The target was an Rhs element Vgr protein from Cytophagales, or possibly one domain of it: MEVGPGSTLILSEQAKKKPALYIGPGAQLVVKKGGTLELQPHTKVTIAGQLIVEEGAHFDRSPLAEVQQLGTDKLRAK

The starting antibody Fv, numbered sequentially along each chain, was: VH: QVQLQESGAEVMKPGASVKISCKATGYTFTRNYMEWVKQRPGHGLEWIGEIYPKKQIAYYNEKFKGKATFTADTSSNTAYMQLSSLTSEDSAVYYCARLRIDEFYWGQGTTLTVSS VL: DIELTQSPATLSVTPGDSVSLSCRASQSIKNNLHWYQQKSHESPRLLIKYASQLASGIPSRFSGSGSGTDFTLSINSVETEDFGMYFCQQMTPNSLTFGGGTKLEIK

The predicted pose of the binder on its target:
């Protein structure tokens, strides 16, 4: 799964939005250059596979958004 | 390098309002949540809330709703907290902070004294 | 809200002593517990992140342990610059809260 240039994936507790994301074993989420992953407060990402934020991509995350890694080196962001 | 520079100490009378600033350098201001924290002797540290500058969306601790108002000026990379209807309970040091997963940065603090 | 209870409130020691400071959460916060040092008239300084990870530039005499609800900050051979306040802090999706602090003072 990829978030491409000019695209934004948003996790939000607001109505009609997704408050949680699970990246399963062997799965990948790649935020490519110019793409954005936005984690609003009270949301959660669980990473059993991989979450990769490439150089020039954006990871806009509230401290009240949980990023749970199920293992080592599951989150790669610069 | 990341720096958060807060405005200077304030002495205010009860019933007034005050606006505390936090100028951010060394990172992309618009894309990072800014936290505000209150510290009083005997009451420890309390999270007031946060702002997401890109969307100008603020989230408040329920205890501080109606007391604190957050704004952000993305042209000057400056976050603001306004405190209204000041009382002696508002006398404290106020911090801005950038609390990411891997990086925790704090401003130097702004001392507010509310005296009658 | 998740309450963090620190103990003791004050710990009086001589330089060279080894000490442990306790932080207890009212419900499980997994490893989402961070430790700060704060000296008079200064902002908090991060010591330990995620219960046990030493922050950049922090001496190895500091260490953290625990998970779930019970957490410990340890200082092996306290030095004179270590006197001050110590706070635990948690950040979970529902709240961001701090412990009441432990004052480490010279005996």
């Amino acid at each position: 799964m990829e978030v491409g240039p000019g695209s934004t994936l948003i996790l939000s507790e607001q109505a009609k939005k997704k408050p949680a994301l699970y990246i399963g074993p062997g799965a990948q989420l790649v935020v490519k250059k110019g793409g954005t992953l936005e984690l609003q407060p009270h949301t959660k990402v669980t990473i059993a596979g991989q979450l990769i934020v490439e150089e020039g991509a954006h990871f806009d995350r509230s401290p009240l958004a949980e990023v749970q890694q199920l293992g080592t080196d599951k989150l790669r962001a610069k | 390098q990341v720096q958060l520079q807060e405005s200077g100490a304030e002495v205010m009378k009860p019933g007034a309002s005050v606006k505390i600033s936090c100028k951010a350098t060394g990172y992309t201001f618009t894309r990072n949540y800014m936290e505000w924290v209150k510290q009083r002797p005997g009451h420890g540290l309390e999270w007031i809330g946060e702002i997401y500058p890109k969307k100008q969306i603020a989230y408040y601790n329920e205890k501080f709703k109606g007391k604190a108002t957050f704004t952000a000026d993305t042209s000057s990379n400056t976050a603001y907290m306004q405190l209204s209807s000041l009382t002696s309970e508002d006398s404290a040091v106020y911090y801005c902070a950038r609390l990411r997963i891997d990086e925790f940065y704090w401003g130097q603090g702004t001392t507010l004294t509310v005296s009658s | 809200d998740i309450e963090l209870t620190q103990s003791p409130a004050t710990l009086s020691v001589t330089p060279g002593d080894s000490v442990s400071l306790s932080c207890r959460a009212s419900q499980s916060i997994k490893n989402n517990l961070h430790w700060y040092q704060q000296k008079s008239h200064e902002s908090p300084r991060l010591l330990i992140k995620y219960a046990s990870q030493l922050a950049s530039g922090i001496p190895s005499r500091f260490s953290g342990s625990g998970s779930g609800t019970d957490f410990t900050l340890s200082i092996n051979s306290v030095e004179t610059e270590d006197f001050g306040m110590y706070f635990c802090q948690q950040m979970t999706p529902n709240s961001l809260t701090f412990g009441g602090g432990t004052k480490l003072e010279i005996k």

All structures and binding effects were predicted rather than measured, and experiments might show otherwise.

The first trial combined H:K55R in heavy-chain (H:) CDR-H2 with L:K30N in light-chain (L:) CDR-L1. H:Lys55 had formed a salt bridge with Glu38 (target residues carry no prefix), while L:Lys30 had paired with Glu66 but lain near the like-charged Lys44. What the mutations did was boost predicted binding, and both entered the working design. H:Arg55 had no stable contact in this model, L:Asn30 grazed Glu66 and Gln68, and L:Asn94 gained a hydrogen bond to His42. The contacts did not reveal which mutation mattered.

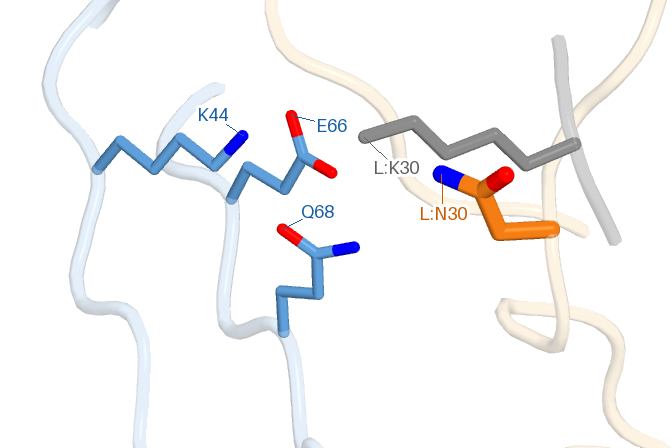
L:K30N is shown with Lys44, Glu66 and Gln68, the old side chain in gray, the new in orange and target residues in blue. Dashes in these pictures mark polar contacts in a single prediction; the text follows the consensus of the predictions, so the two can differ.

The second trial paired H:E50L in CDR-H2 with L:Y50S in CDR-L2. H:Glu50 had hydrogen-bonded to Ser62, and L:Tyr50 had hydrogen-bonded to Arg61 while resting against Gln69. The change badly hurt predicted binding and was discarded. In a shifted pose, H:Leu50 met Pro63 and Leu64, L:Ser50 found no lasting partner, and H:Leu99 left Arg61 and Pro63. Either lost hydrogen bond may have helped orient the antibody.

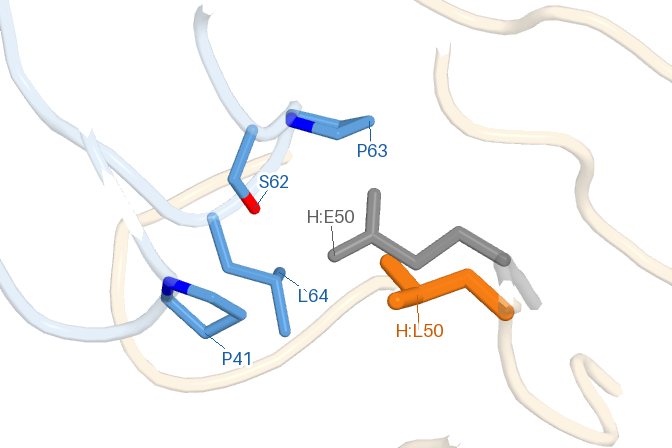
H:E50L is shown with Pro41, Ser62, Pro63 and Leu64.

The third trial introduced H:I101M in CDR-H3, where isoleucine had lain against Val53, Phe59, Leu75 and Ala77 and made a backbone hydrogen bond to Arg61. With this mutation, recognition of the target was predicted to improve, and it joined the working design. Methionine preserved those contacts and also reached Arg76. Its longer, flexible side chain probably fitted this largely hydrophobic patch more closely.

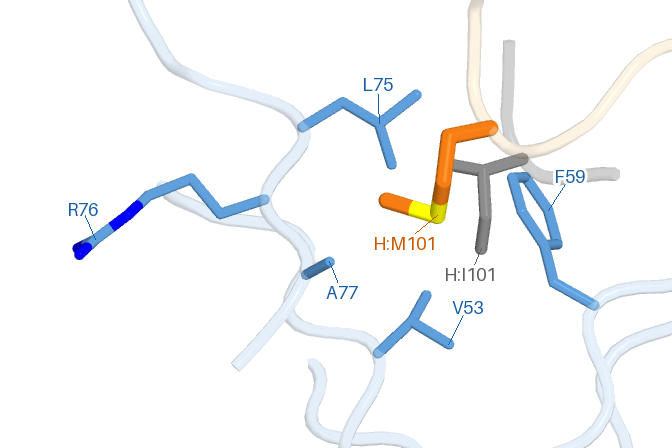
H:I101M is shown with Val53, Phe59, Leu75, Arg76 and Ala77.

The fourth trial made H:Y52N in CDR-H2. The tyrosine had rested on the strand residues Glu38 and Asp60, hydrogen-bonding to the latter. The mutation was expected to weaken the complex and was not kept. Asparagine hydrogen-bonded to Glu38 but no longer touched Asp60, and the salt bridge from H:Lys54 to Glu38 disappeared. A small amide apparently could not replace a ring spanning both acidic residues.

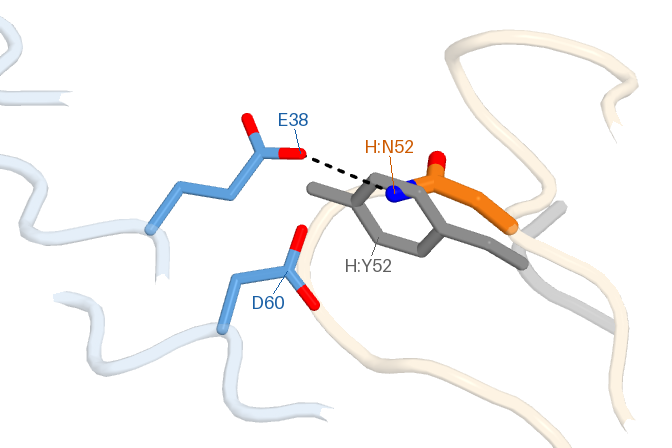
H:Y52N is shown with Glu38 and Asp60.

In the fifth trial, H:M101L replaced the methionine touching Val53, Phe59 and Leu75 through Ala77. It seemed neutral for modelled binding, so methionine stayed. Leucine gave up Arg76 but retained the other contacts, including the backbone bond to Arg61. This suggested that fitting the hydrophobic patch mattered more than reaching Arg76.

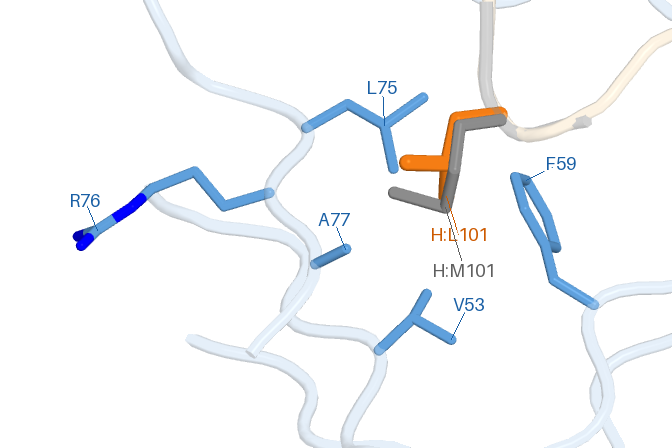
H:M101L is shown with Val53, Phe59, Leu75, Arg76 and Ala77.

The sixth trial tested H:Y52D, again replacing the ring that lay across Glu38 and Asp60. Had it been adopted, the target would have been held far more weakly, according to the prediction. Aspartate made no persistent contact, H:Tyr59 left Pro41, and L:Pro93 lost its backbone bond to His42. Repulsion from the two target carboxylates probably compounded the loss of the ring.

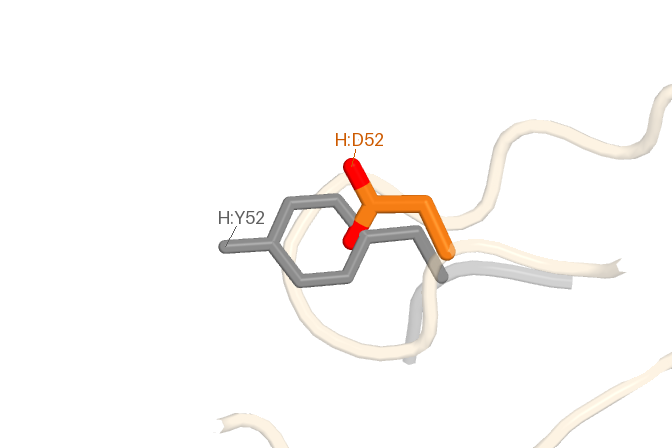
H:Y52D is shown with the old binder laid onto the new pose.

The seventh trial combined H:Y33N in CDR-H1 with L:L96F in CDR-L3. H:Tyr33 had contacted Pro41, Asp60, Arg61 and Ser62, and L:Leu96 had touched Pro63. What the pair did was sharply reduce predicted binding, and neither was retained. H:Asn33 hydrogen-bonded to the Arg61 backbone and L:Phe96 still met Pro63, but H:Tyr52 lost its bond to Asp60. Removal of the broad tyrosine surface was a plausible cause, although the bulkier phenylalanine could have contributed.

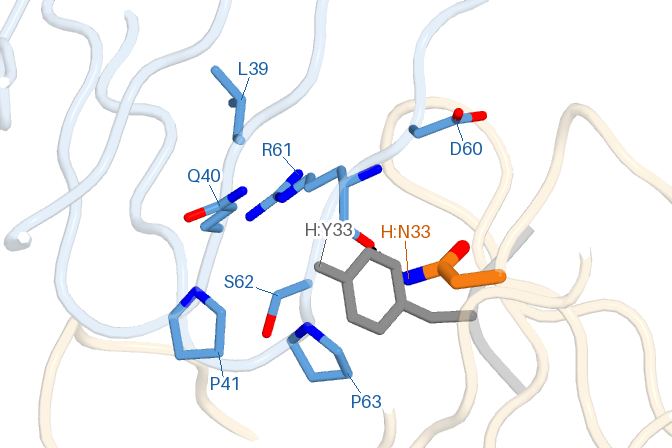
H:Y33N is shown with Leu39 to Pro41 and Asp60 to Pro63.

The eighth trial joined H:M101V with L:Q53K in CDR-L2. The methionine had covered the patch around Phe59 and Leu75, and the glutamine had touched Thr72. The change hurt predicted binding and was set aside. H:Val101 kept Leu75, Ala77 and the bond to Arg61 but lost Val53, Phe59 and Arg76, while L:Lys53 formed a salt bridge with Asp73. Valine may have been too short for the patch, though its effect was not isolated.

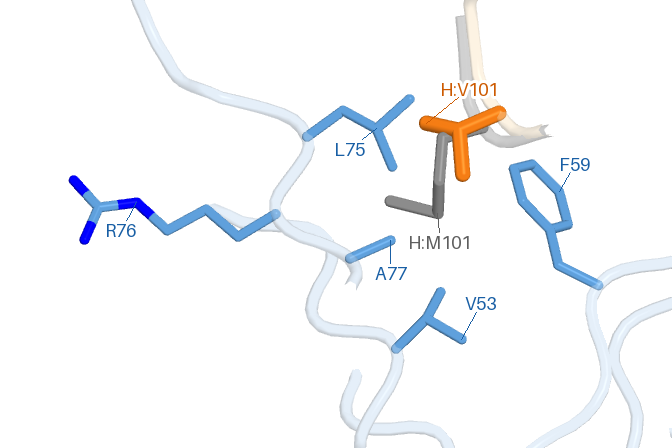
H:M101V is shown with Val53, Phe59, Leu75, Arg76 and Ala77.

The ninth trial coupled the reversion H:R55K with L:S95G in CDR-L3. In the working design, H:Arg55 by now formed a salt bridge with Glu38, and L:Ser95 only brushed Leu64. With these mutations, recognition was predicted to deteriorate greatly, and both were dropped. Each new residue kept its predecessor's contact, yet H:Lys54 parted from Glu38, L:Pro93 from Glu66 and L:Asn94 from His42. Glycine may have loosened CDR-L3, or lysine may have substituted poorly for arginine.

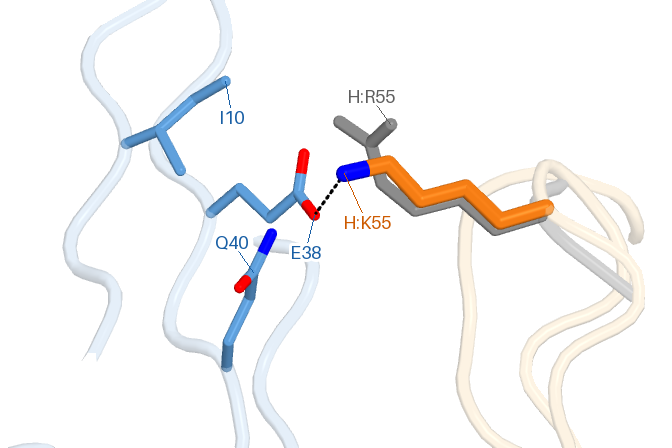
H:R55K is shown with Ile10, Glu38 and Gln40.

The tenth trial made H:Y33S together with H:Y59F in CDR-H2. Both tyrosines had leaned on Pro41, and H:Tyr33 had also covered Asp60 through Ser62. The pair was expected to weaken the complex severely and was rejected. H:Ser33 hydrogen-bonded to Asp60 and H:Phe59 stayed on Pro41, but H:Tyr52 again lost its bond to Asp60. As in the seventh trial, new polar bonds seemed a poor exchange for the H:Tyr33 ring, although a second mutation clouded both comparisons.

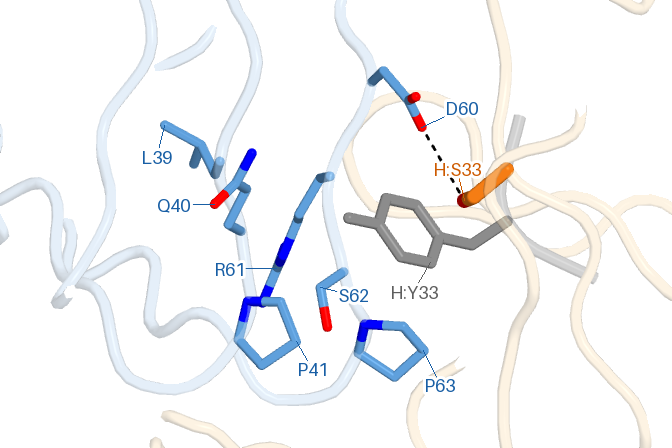
H:Y33S is shown with Leu39 to Pro41 and Asp60 to Pro63.

In the eleventh trial, L:Y50K replaced a tyrosine that now hydrogen-bonded to the Val67 backbone and lay against Gln69. It appeared to hurt modelled binding, so tyrosine remained. Lysine kept the Gln69 contact without the hydrogen bond, and L:Asn94 lost its bond to His42. The rigid phenol probably anchored the light chain better than a flexible amine could.

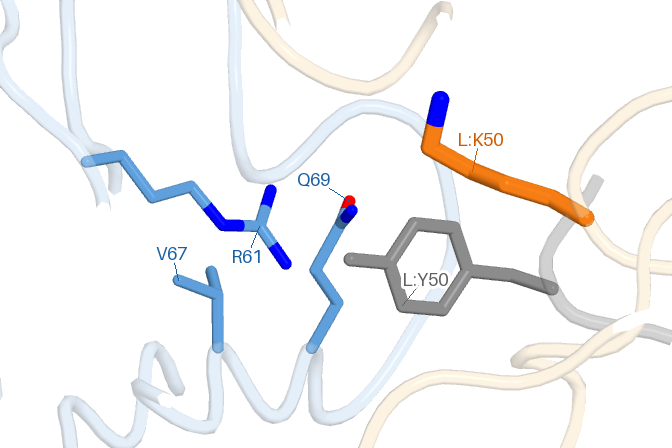
L:Y50K is shown with Arg61, Val67 and Gln69.

The twelfth trial examined H:Y52W at the tyrosine contacting Glu38 and Asp60. The prediction was that the target would be held far more weakly, and the mutation was not adopted. The variant could not be placed reliably on the target, so its contacts were unknown. The larger indole, which lacks the hydroxyl, may not have fitted the site.

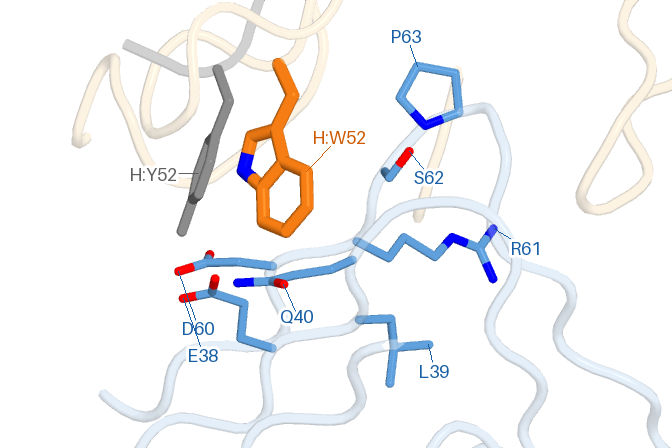
H:Y52W is shown with Glu38 to Gln40 and Asp60 to Pro63.

The thirteenth trial introduced H:F104Y in CDR-H3, where phenylalanine had rested against Pro63. What this mutation did was reduce predicted binding, and it was discarded. Tyrosine touched the same proline, so the contacts did not explain the result. Placing a hydroxyl in nonpolar surroundings may have carried a cost.

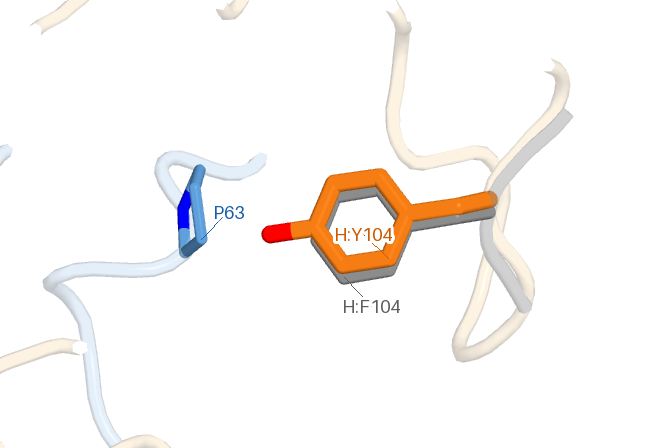
H:F104Y is shown with Pro63.

The fourteenth trial made the reversion L:N30K, at an asparagine that only skimmed Gln68. The change was about neutral for predicted binding, and asparagine stayed. Lysine touched Gln68 and regained both the Glu66 salt bridge and its closeness to Lys44, so attraction and repulsion may have cancelled. This hinted that H:K55R had supplied the first trial's gain, although the background had since changed.

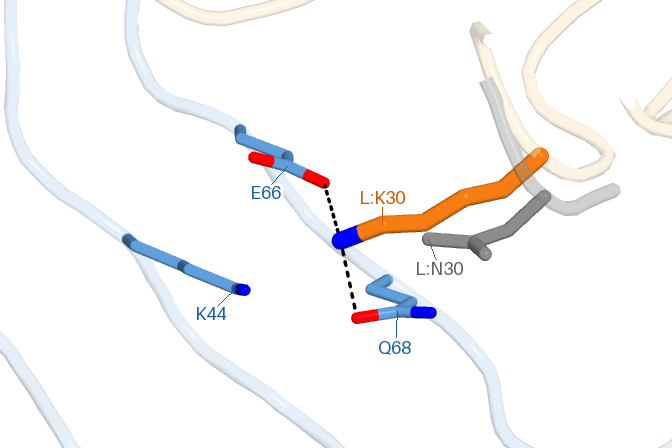
L:N30K is shown with Lys44, Glu66 and Gln68.

The fifteenth trial paired H:Y52F with L:T92Q in CDR-L3. H:Tyr52 had engaged Glu38 and Asp60, whereas L:Thr92 had made only glancing contact with Pro63 and Leu64. Recognition was predicted to deteriorate sharply under these mutations, and neither was kept. H:Phe52 touched Glu38 alone. L:Gln92 hydrogen-bonded to the Ala65 backbone and met Glu66, but L:Tyr50 lost its bond to Val67. A need for the tyrosine hydroxyl would fit every substitution of H:Tyr52, though the glutamine may also have been responsible.

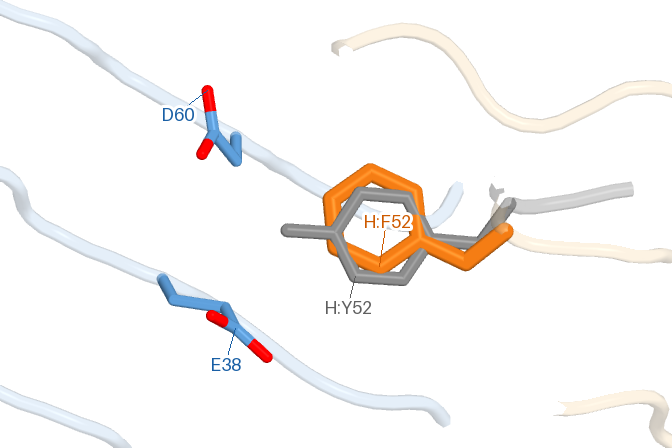
H:Y52F is shown with Glu38 and Asp60.

In the sixteenth trial, H:R55H replaced the arginine paired with Glu38. It was expected to weaken the complex greatly, and arginine was retained. Histidine found no stable partner, and H:Arg31 no longer lay against His58 and Asp60. Being shorter and mostly uncharged, histidine probably could not complement this acidic surface.

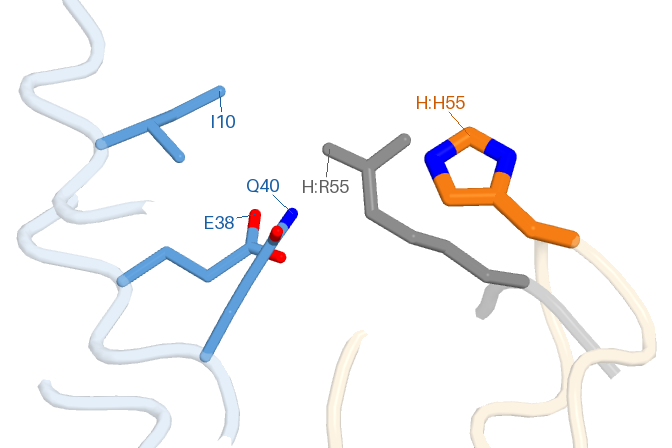
H:R55H is shown with Ile10, Glu38 and Gln40.

The seventeenth trial combined L:Q53E in CDR-L2 with L:P93S in CDR-L3. The glutamine had touched Thr72, and the proline had rested on Glu66 while making a backbone hydrogen bond to His42. With both adopted, the target was predicted to be held more tightly, and they entered the working design. L:Glu53 had no lasting contact, but L:Ser93 kept the His42 bond, settled against that residue, and hydrogen-bonded to Glu66 through both backbone and side chain. Elsewhere, H:Arg31 exchanged a hydrogen bond to Thr36 for one to His58, and H:Tyr59 gained one to Gln40. The serine's bonds offered a plausible explanation, but neither mutation was tested alone.

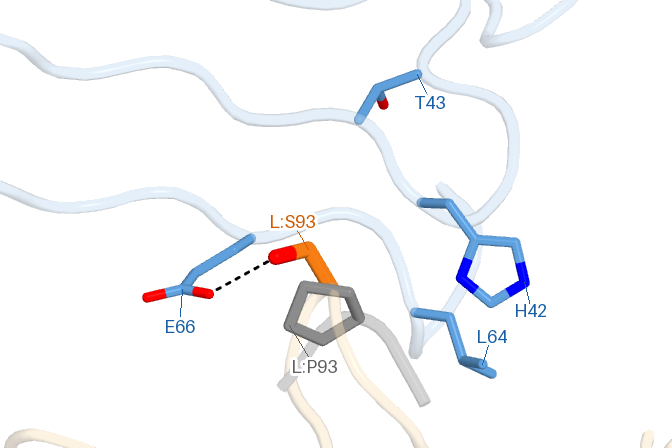
L:P93S is shown with His42, Thr43, Leu64 and Glu66.

The eighteenth trial made H:R31K in CDR-H1 together with H:Y59I. The arginine had hydrogen-bonded to His58 and formed a salt bridge with Asp60, lying against both, while the tyrosine had engaged Gln40 and Pro41. What the pair did was greatly reduce predicted binding, and it was rejected. No trustworthy arrangement of the complex emerged, so contacts could not show whether the missing guanidinium group, the missing ring or both were responsible.

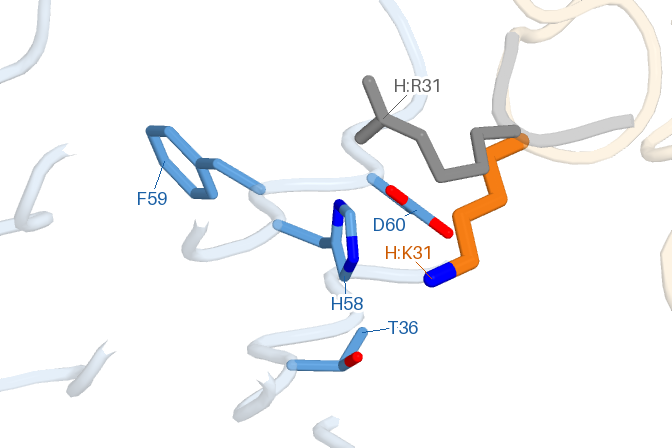
H:R31K is shown with Thr36, His58, Phe59 and Asp60, the variant laid onto the earlier design's pose.

The best design overall came from the seventeenth trial and carried H:K55R, H:I101M, L:K30N, L:Q53E and L:P93S. Its interface was modelled with confidence, and its predicted binding was far better than that of the starting antibody.

Its sequence was: VH: QVQLQESGAEVMKPGASVKISCKATGYTFTRNYMEWVKQRPGHGLEWIGEIYPKRQIAYYNEKFKGKATFTADTSSNTAYMQLSSLTSEDSAVYYCARLRMDEFYWGQGTTLTVSS VL: DIELTQSPATLSVTPGDSVSLSCRASQSINNNLHWYQQKSHESPRLLIKYASELASGIPSRFSGSGSGTDFTLSINSVETEDFGMYFCQQMTSNSLTFGGGTKLEIK

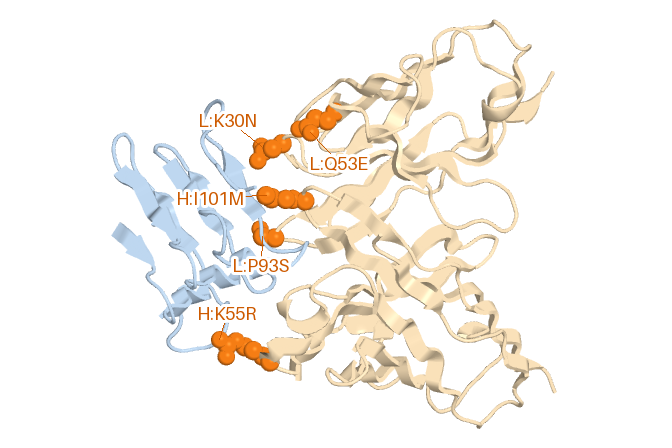
The whole final complex is shown with the target in pale blue, the binder in pale orange and side chains that differ from the start as orange spheres.

Taken together, the predictions favored a binder that met the acidic strand residues Glu38 and Asp60 with long, positively charged side chains (H:Arg31, H:Lys54 and H:Arg55) and with H:Tyr52, whose ring and hydroxyl engaged both. They favored aromatic rings at H:Tyr33 and H:Tyr59 around Pro41, although these positions, like H:Arg31 and H:Glu50, were only changed in double mutants. The loop from Ser62 to Leu64 was held by a hydrogen bond from H:Glu50 and a largely nonpolar lining that included H:Trp47, H:Leu99, L:Met91 and L:Leu96. Against Phe59 and Leu75, methionine or leucine at H:101 appeared preferable to a beta-branched residue. In the light chain, the models favored keeping L:Tyr50 and, more tentatively, a small hydrogen-bonding residue at L:93 beside His42 and Glu66.

The predictions argued against replacing the interface tyrosines with small polar residues, placing negative charge at H:52, or substituting histidine at H:55 or tyrosine at H:104. A salt bridge formed beside a like charge, as at L:30, brought no predicted advantage, and new polar contacts generally did not compensate for disturbing the network around Glu38 and Asp60.